The target was a phosphotransferase system EIIB component type 2/3 domain-containing protein from the Terrabacteria group, and the starting design was an 89-residue minibinder.

Target sequence: MRKIRVLVACGGGIATSTFAAEEIAKIAKSIDVPVDIIKHPLADVQAIGKEFDVCFVTSKYSRDIGCEVVSVGGLITGLDEEGATNKIKDALGRANERVNQQS

Starting design: SDAMVVEKFIEMLEHIIRKDIYITADELLEHMREIVEDRPELNPVVDESIKLFKELGVDDPNADIEEKKRRARVLIKELKKVRKQLENN

Structure prediction before any mutation:
Amino acid sequence: MRKIRVLVACGGGIATSTFAAEEIAKIAKSIDVPVDIIKHPLADVQAIGKEFDVCFVTSKYSRDIGCEVVSVGGLITGLDEEGATNKIKDALGRANERVNQQS
Amino acid sequence: SDAMVVEKFIEMLEHIIRKDIYITADELLEHMREIVEDRPELNPVVDESIKLFKELGVDDPNADIEEKKRRARVLIKELKKVRKQLENN
């Protein structure tokens, strides 16, 4: 069983990715999914995405980077915190299944 | 409506203060554009709200977090006046 490699990125710089990374770490702990979280500017994610199991972006993003990309803008804006939290739980669960549930 | 956009902007600012989030004008604009993306007639009120955010220096990198919050509270107060005027018309 290995830690899930998590990429966190934001679109206007890296200002909101620190908050997002802290919240994602709390959520991962709450569901007992061990994670390693790395922050990068959104401009960099396409070059490195294949090194990660899941990417959370704080803004809208739909390009293929070699791993699943999940938008969590609701966590930043506060306009849909519960939805963003549920998206994070679901995405971490999917990544954990892909990585740690061998077939 | 314009009043709905102003209300959303106030909610976001209150959340940002409550959670100690640092957000730049560019990041905030990006989120607001997403909220109104299927209503382009609302873009002018989004743009004016972001302009005021920048003018008050809410994201000024030279201001500490407490000064940024004070400026955000000033902006919220002004936006509440604008919202009330929009709701009365």

The binder sat on the target through its first two helices and the loop between them. On helix 1, M12 lay against target T77 and L79, H15 hydrogen-bonded to the backbone of target L75, and K19 touched target F19 and formed a salt bridge with target E81. Loop residues I21, Y22 and I23 covered target F19, A15 and T16, respectively. On helix 2, E27 hydrogen-bonded to target T16, H31 rested on target G73, I76 and T77, and E34 joined the nearby E37 in engaging target K60.

All structures and effects described here came from computation and interface scoring, with nothing measured experimentally. Each design was made by editing the reference, the best binder up to that point.

## Design 1

K19E, I21M and I35N made the modelled interface deteriorate sharply, and the starting design remained the reference. No reliable pose emerged. Glutamate at 19 probably turned the attraction to target E81 into repulsion, and asparagine may have suited target L79 less than I35 had, but the effects could not be separated.

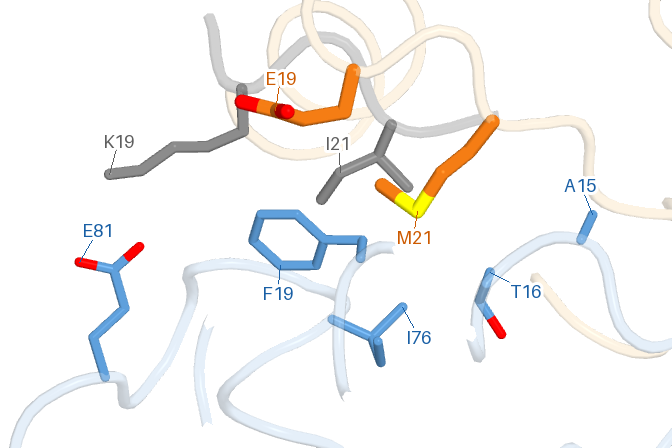
I21M and K19E near target F19, I76 and E81, with old side chains in gray, new ones in orange and target residues in blue. Dashes in these pictures mark polar contacts in a single prediction; the discussion ignores those that don't recur across predictions.

## Design 2

With V58P, A63I and E67K, the design was far superior by the score and became the reference. None of these positions held a steady target contact before or after, although binder E27 gained packing against target C10. The contacts explained little of so large a gain; an indirect effect on the binder's shape was possible.

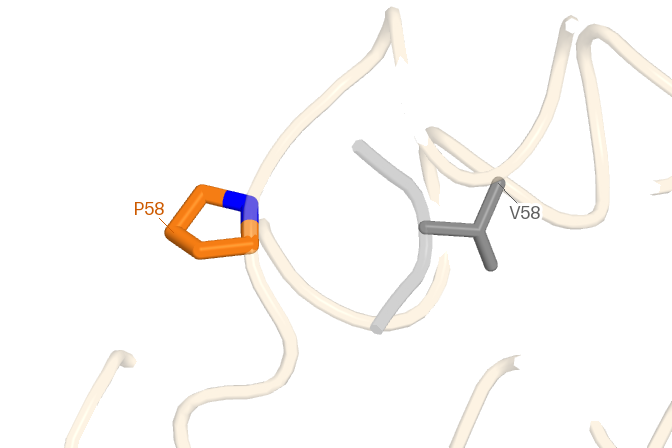
V58P, with the old binder overlaid on the new pose and no target residue near enough to draw.

## Design 3

K8Q was predicted to boost binding and was carried forward. The lysine on helix 1 had only grazed target L79, whereas glutamine packed against it, perhaps because a neutral side chain sits more easily beside leucine. Binder Y22 also gained a backbone-to-backbone hydrogen bond with target T16, while E34 lost its bond to the backbone of target K60.

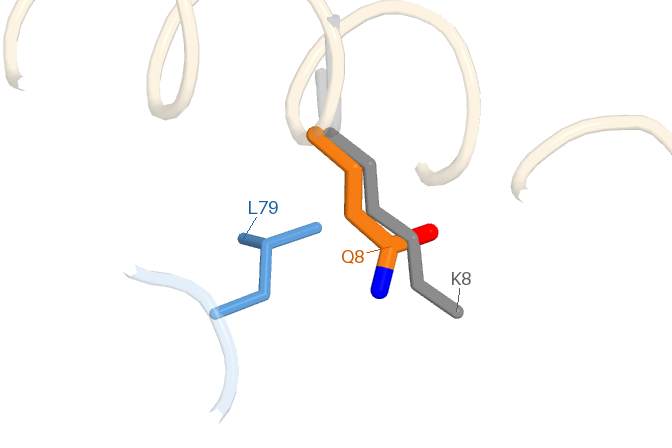
K8Q beside target L79.

## Design 4

The combination of F9L, E11Q and I16Q outperformed the reference in silico and replaced it. Position 9 stayed off the interface, and position 11 still only brushed target T77 and L79. Where I16 had hardly reached target I76, Q16 hydrogen-bonded to its backbone, and binder E30 regained packing on target S59. The new bond, which an isoleucine side chain cannot make, was a plausible contributor, though I16Q was not tested alone.

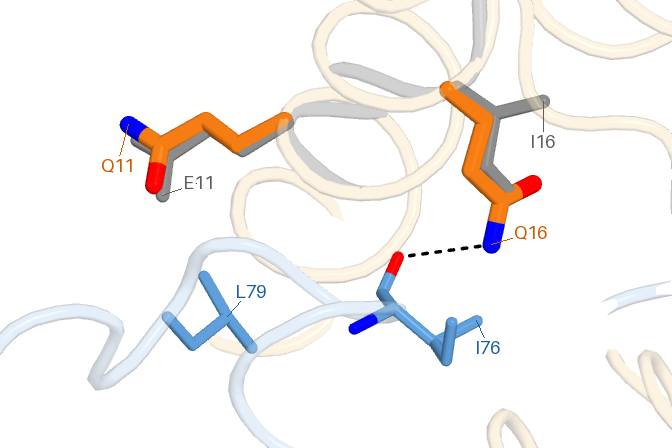
E11Q and I16Q with target I76 and L79.

## Design 5

M12K, I21Y and T24W gave a design far inferior by the score, and were dropped. In the reference, M12 had touched target T77, I21 target F19 and I76, and T24 target G12. The variant could not be placed with confidence. A new charge and two bulky rings may have been too much for these sites.

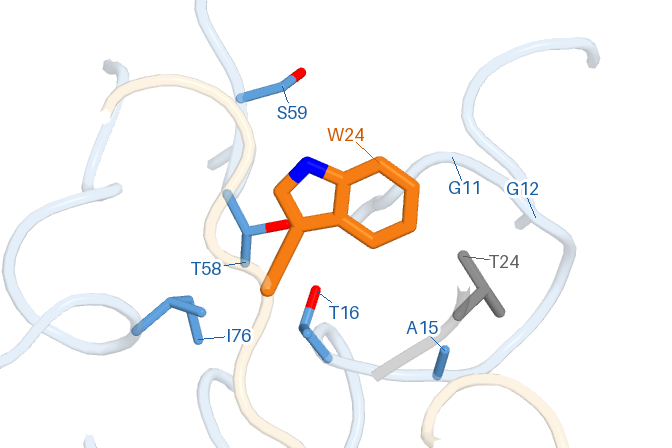
T24W overlaid on the reference pose, near target G11, G12 and T16.

## Design 6

The modelled interface deteriorated greatly with I21F, I23T and E30Y, leaving the reference unchanged. The pose was uncertain. Plausibly, phenylalanine crowded the site at target F19 and I76, threonine offered target T16 less nonpolar surface, or tyrosine disrupted the bond from E30 to the backbone of target K60.

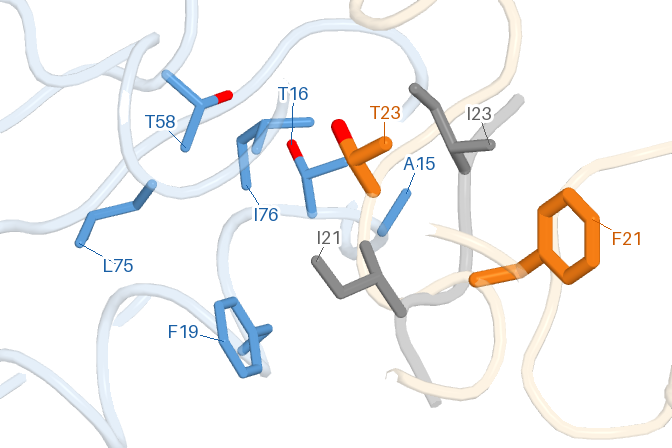
I21F and I23T overlaid on the reference pose, near target T16, F19 and I76.

## Design 7

H15S, I21Y and E37Q were predicted to diminish binding severely and were not kept. No dependable pose was found. Serine was probably too short to reproduce the bond from H15 to target L75 and its packing on target T77, G78 and E81. Glutamine also lacked the charge with which E37 had paired with target K60.

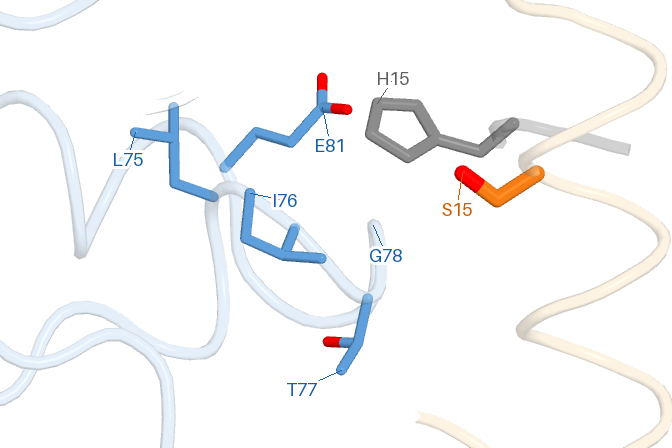
H15S facing target L75, T77, G78 and E81.

## Design 8

A design carrying Y22I, H31Y and E34M underperformed heavily in silico and was set aside. Y31 kept the histidine's contacts and added packing and another hydrogen bond to target T58, and M34 still lay against target K60. However, position 22 lost its backbone bond to target T16, E27 came off target C10, and E30 came off target S59. The larger ring at 31 may have gained contacts at its neighbours' expense, and removing an acid beside the target lysine may have added to the cost.

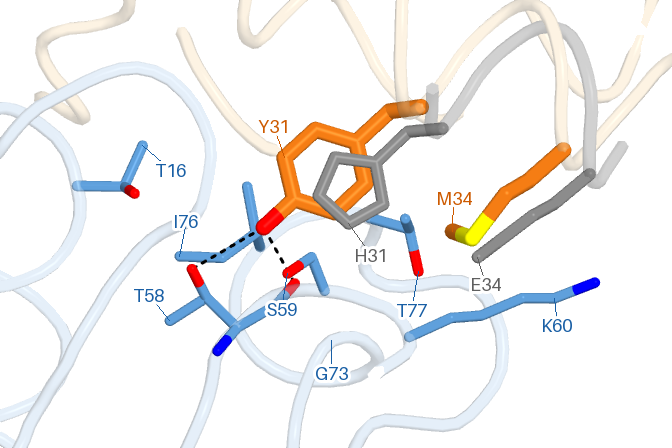
H31Y and E34M among target T58, K60, I76 and T77.

## Design 9

After Q11S, I21V and E27T, the design was far inferior by the score, and the reference stood. E27 had packed on target C10, G11 and T16 and hydrogen-bonded to the last. Threonine probably could not reach as far, and valine trimmed the side chain facing target F19, but there was no trustworthy pose to confirm either idea.

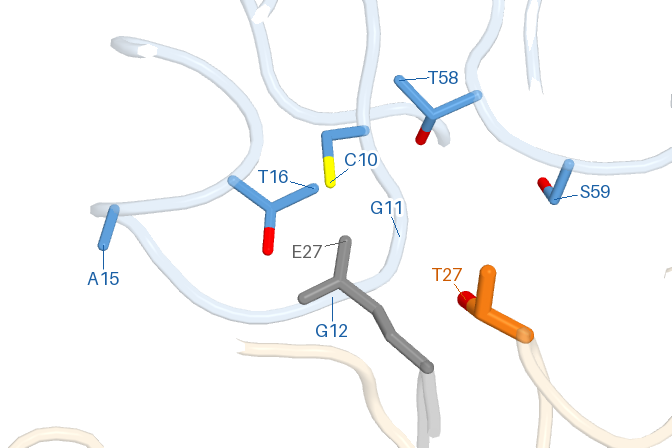
E27T opposite target C10, G11, G12 and T16.

## Design 10

M12H alone made the modelled interface deteriorate steeply and was discarded. Histidine kept the contact with target T77, bonded to its backbone and reached target I76, and binder Q11, E27 and E30 gained contacts too. Against this, the bonds from Q16 to target I76 and from Y22 to target T16 disappeared, as did E27 packing on target C10. The polar ring seemed to unsettle interactions worth more than those it added.

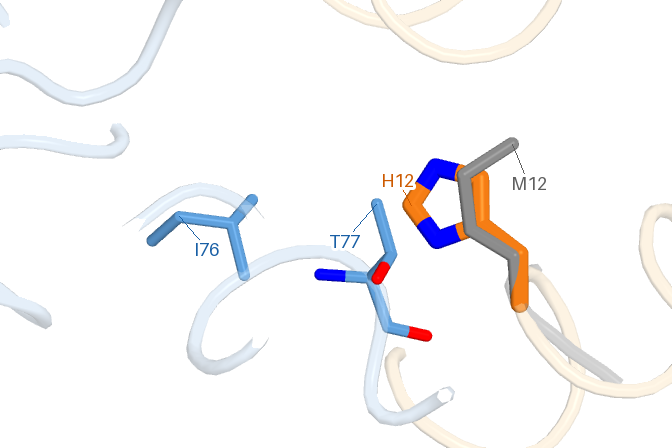
M12H against target I76 and T77.

## Design 11

Together, M12F, R33K and I63F were predicted to diminish binding greatly, so none was retained. F12 packed on target I76 as well as T77, while positions 33 and 63 remained without steady target contacts. The contacts did not account for the loss.

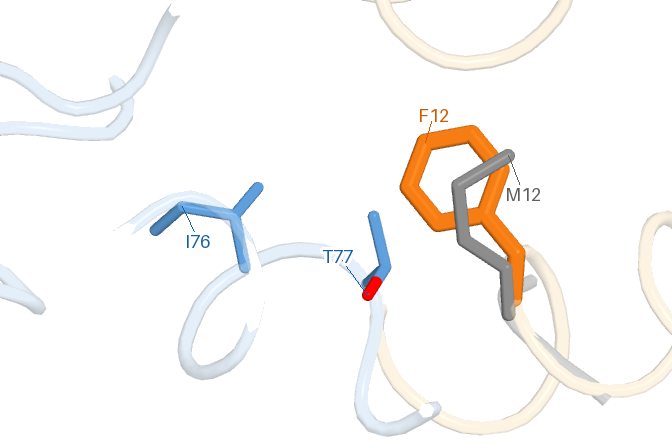
M12F against target I76 and T77.

## Design 12

The single edit K19I underperformed by a wide margin in silico and was rejected. In the reference, K19 lay against target F19, no longer showing its initial salt bridge; with isoleucine, the binder had no reliable placement. The site may need lysine's long, flexible chain, or its positive charge near target E81.

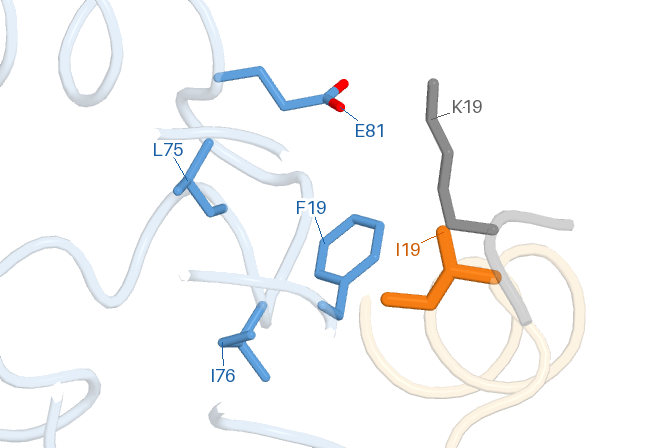
K19I near target F19 and E81.

## Design 13

K19W, E27Y and E30W left the design far inferior by the score and were not adopted. Its pose was unresolved. Large aromatics had replaced the lysine on target F19 and the glutamates bonded to target T16 and K60, probably sacrificing polar interactions while crowding the target's loops.

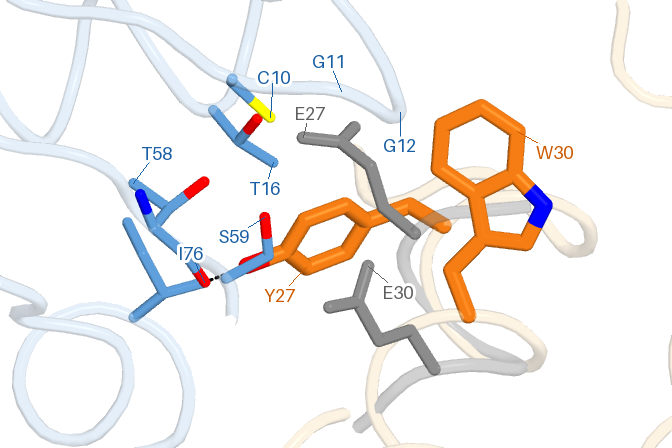
E27Y and E30W near target C10, T16, T58 and S59.

## Design 14

Y22R was predicted to diminish binding, and tyrosine stayed. Y22 had packed on target A15 and made a backbone bond to target T16, whereas arginine only skimmed both, and binder P61 now touched target A15. Since arginine has the same backbone groups, the ring probably helped by holding the loop in position.

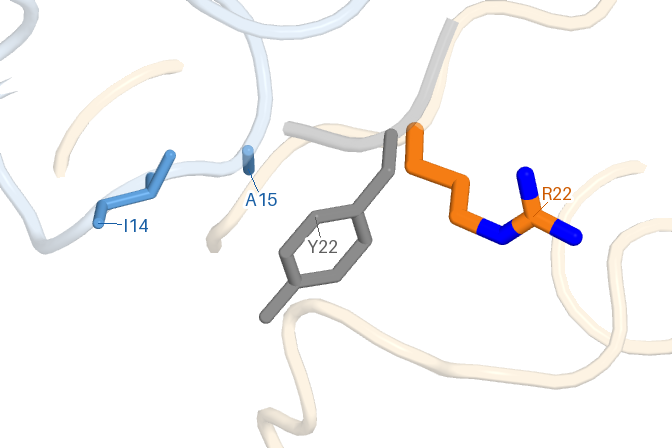
Y22R beside target I14 and A15.

## Design 15

With Q11R, the modelled interface was essentially unchanged, and the reference was kept. Arginine, like glutamine, made only glancing contact with target T77 and L79, which suggested a peripheral position. An added bond from binder E27 to the backbone of target T16 brought no evident benefit.

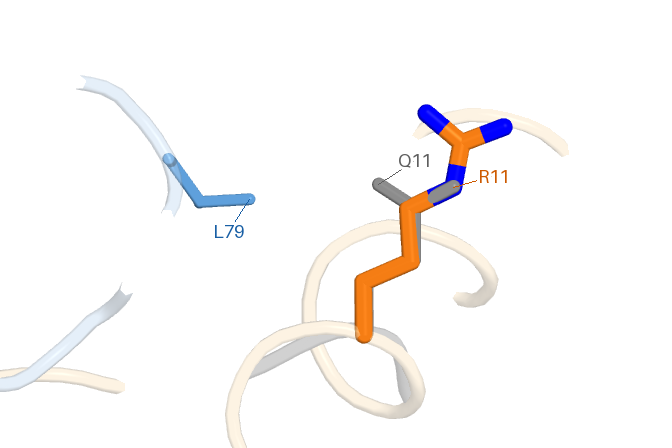
Q11R near target L79.

## Design 16

Q11T, M12Q and H31S underperformed badly in silico and went no further. No convincing pose was obtained. H31 had linked the backbone of target T58 with target I76 and T77, a span probably beyond serine, and glutamine made the side chain beside target T77 more polar.

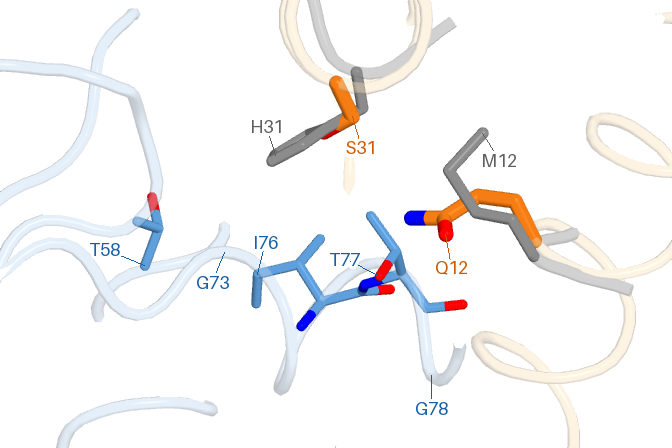
H31S and M12Q overlaid on the reference pose, near target T58, I76 and T77.

## Design 17

The modelled interface deteriorated sharply under Q11V, T24S and E27Y, and the reference held. The binder's placement was doubtful, as in the other designs that replaced E27. That pattern suggested a need for glutamate beside target C10, G11 and T16, although other edits were present each time.

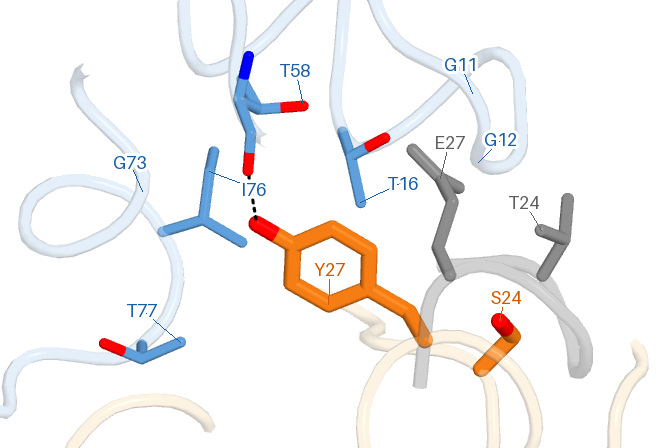
E27Y and T24S near target G11, G12 and T16.

## Design 18

Q11L, H15N and Q16D were predicted to diminish binding strongly and were abandoned. The model gave no secure pose. H15 and Q16 had bonded to the backbone of target L75 and I76; both replacements had less reach, and a charged aspartate cannot donate a side-chain hydrogen bond, which may explain the loss.

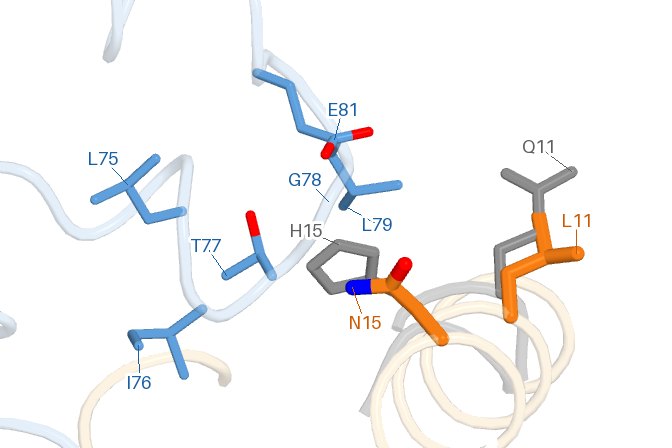
H15N and Q11L overlaid on the reference pose, near target L75, L79 and E81.

## Design 19

M12F, Q16L and S49A came out about level by the score, so the reference remained. F12 again added packing on target I76, L16 gave up the backbone bond to that residue, and position 49 stayed off the interface. Extra packing may have offset the lost bond. Phenylalanine at 12 was thus tolerable here, suggesting that the loss in design 11 depended on the accompanying edits.

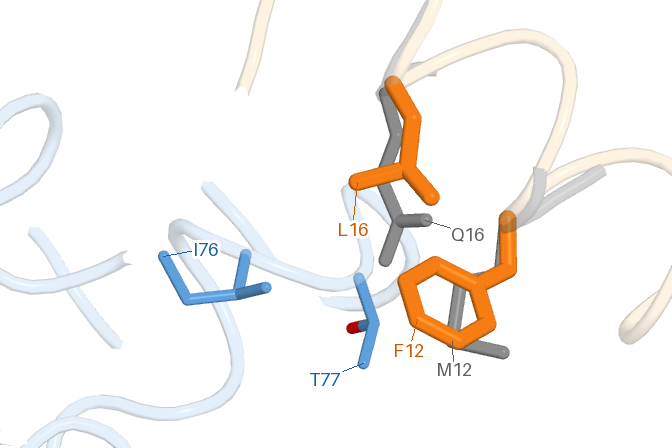
M12F and Q16L with target I76 and T77.

## Final design

Design 4 was the best overall, far superior to the start by the score and with a confidently predicted interface. It carried K8Q, F9L, E11Q, I16Q, V58P, A63I and E67K.

Final sequence: SDAMVVEQLIQMLEHQIRKDIYITADELLEHMREIVEDRPELNPVVDESIKLFKELGPDDPNIDIEKKKRRARVLIKELKKVRKQLENN

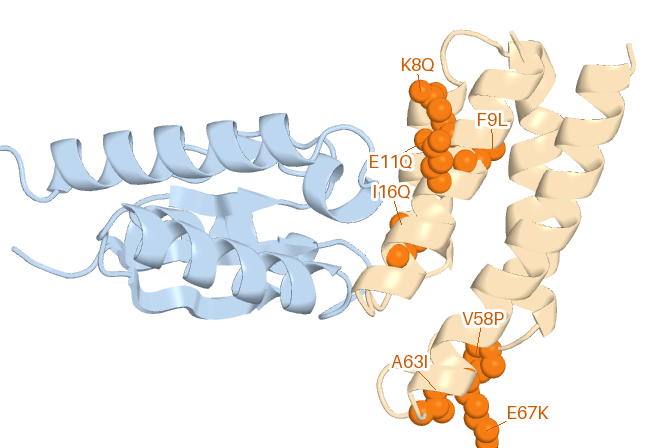
The final complex, with the target in pale blue, the binder in pale orange and side chains that differ from the start as orange spheres.

## What the target favored

Along target L75 to E81, the predictions favored neutral glutamine at binder position 8, methionine at 12, and side chains that reach the target backbone, H15 and Q16. A design with nonpolar F12 and L16 did about as well. Around target A15, T16 and F19, they favored a long lysine at 19 and a tyrosine ring at 22, each supported by a single edit. Evidence from combined edits pointed to keeping aliphatic I21 and I23, E27 at target T16, H31 between target T58 and I76, and acidic E30, E34 and E37 near target K60.

The predictions disfavored polar replacements at 12, and designs that shortened H15, E27 or H31 or put large aromatics at 21, 24, 27, 30 or 31. Extra contacts were no guarantee of improvement: the predicted gains came from edits at the rim of the interface or away from it, with the central side chains preserved.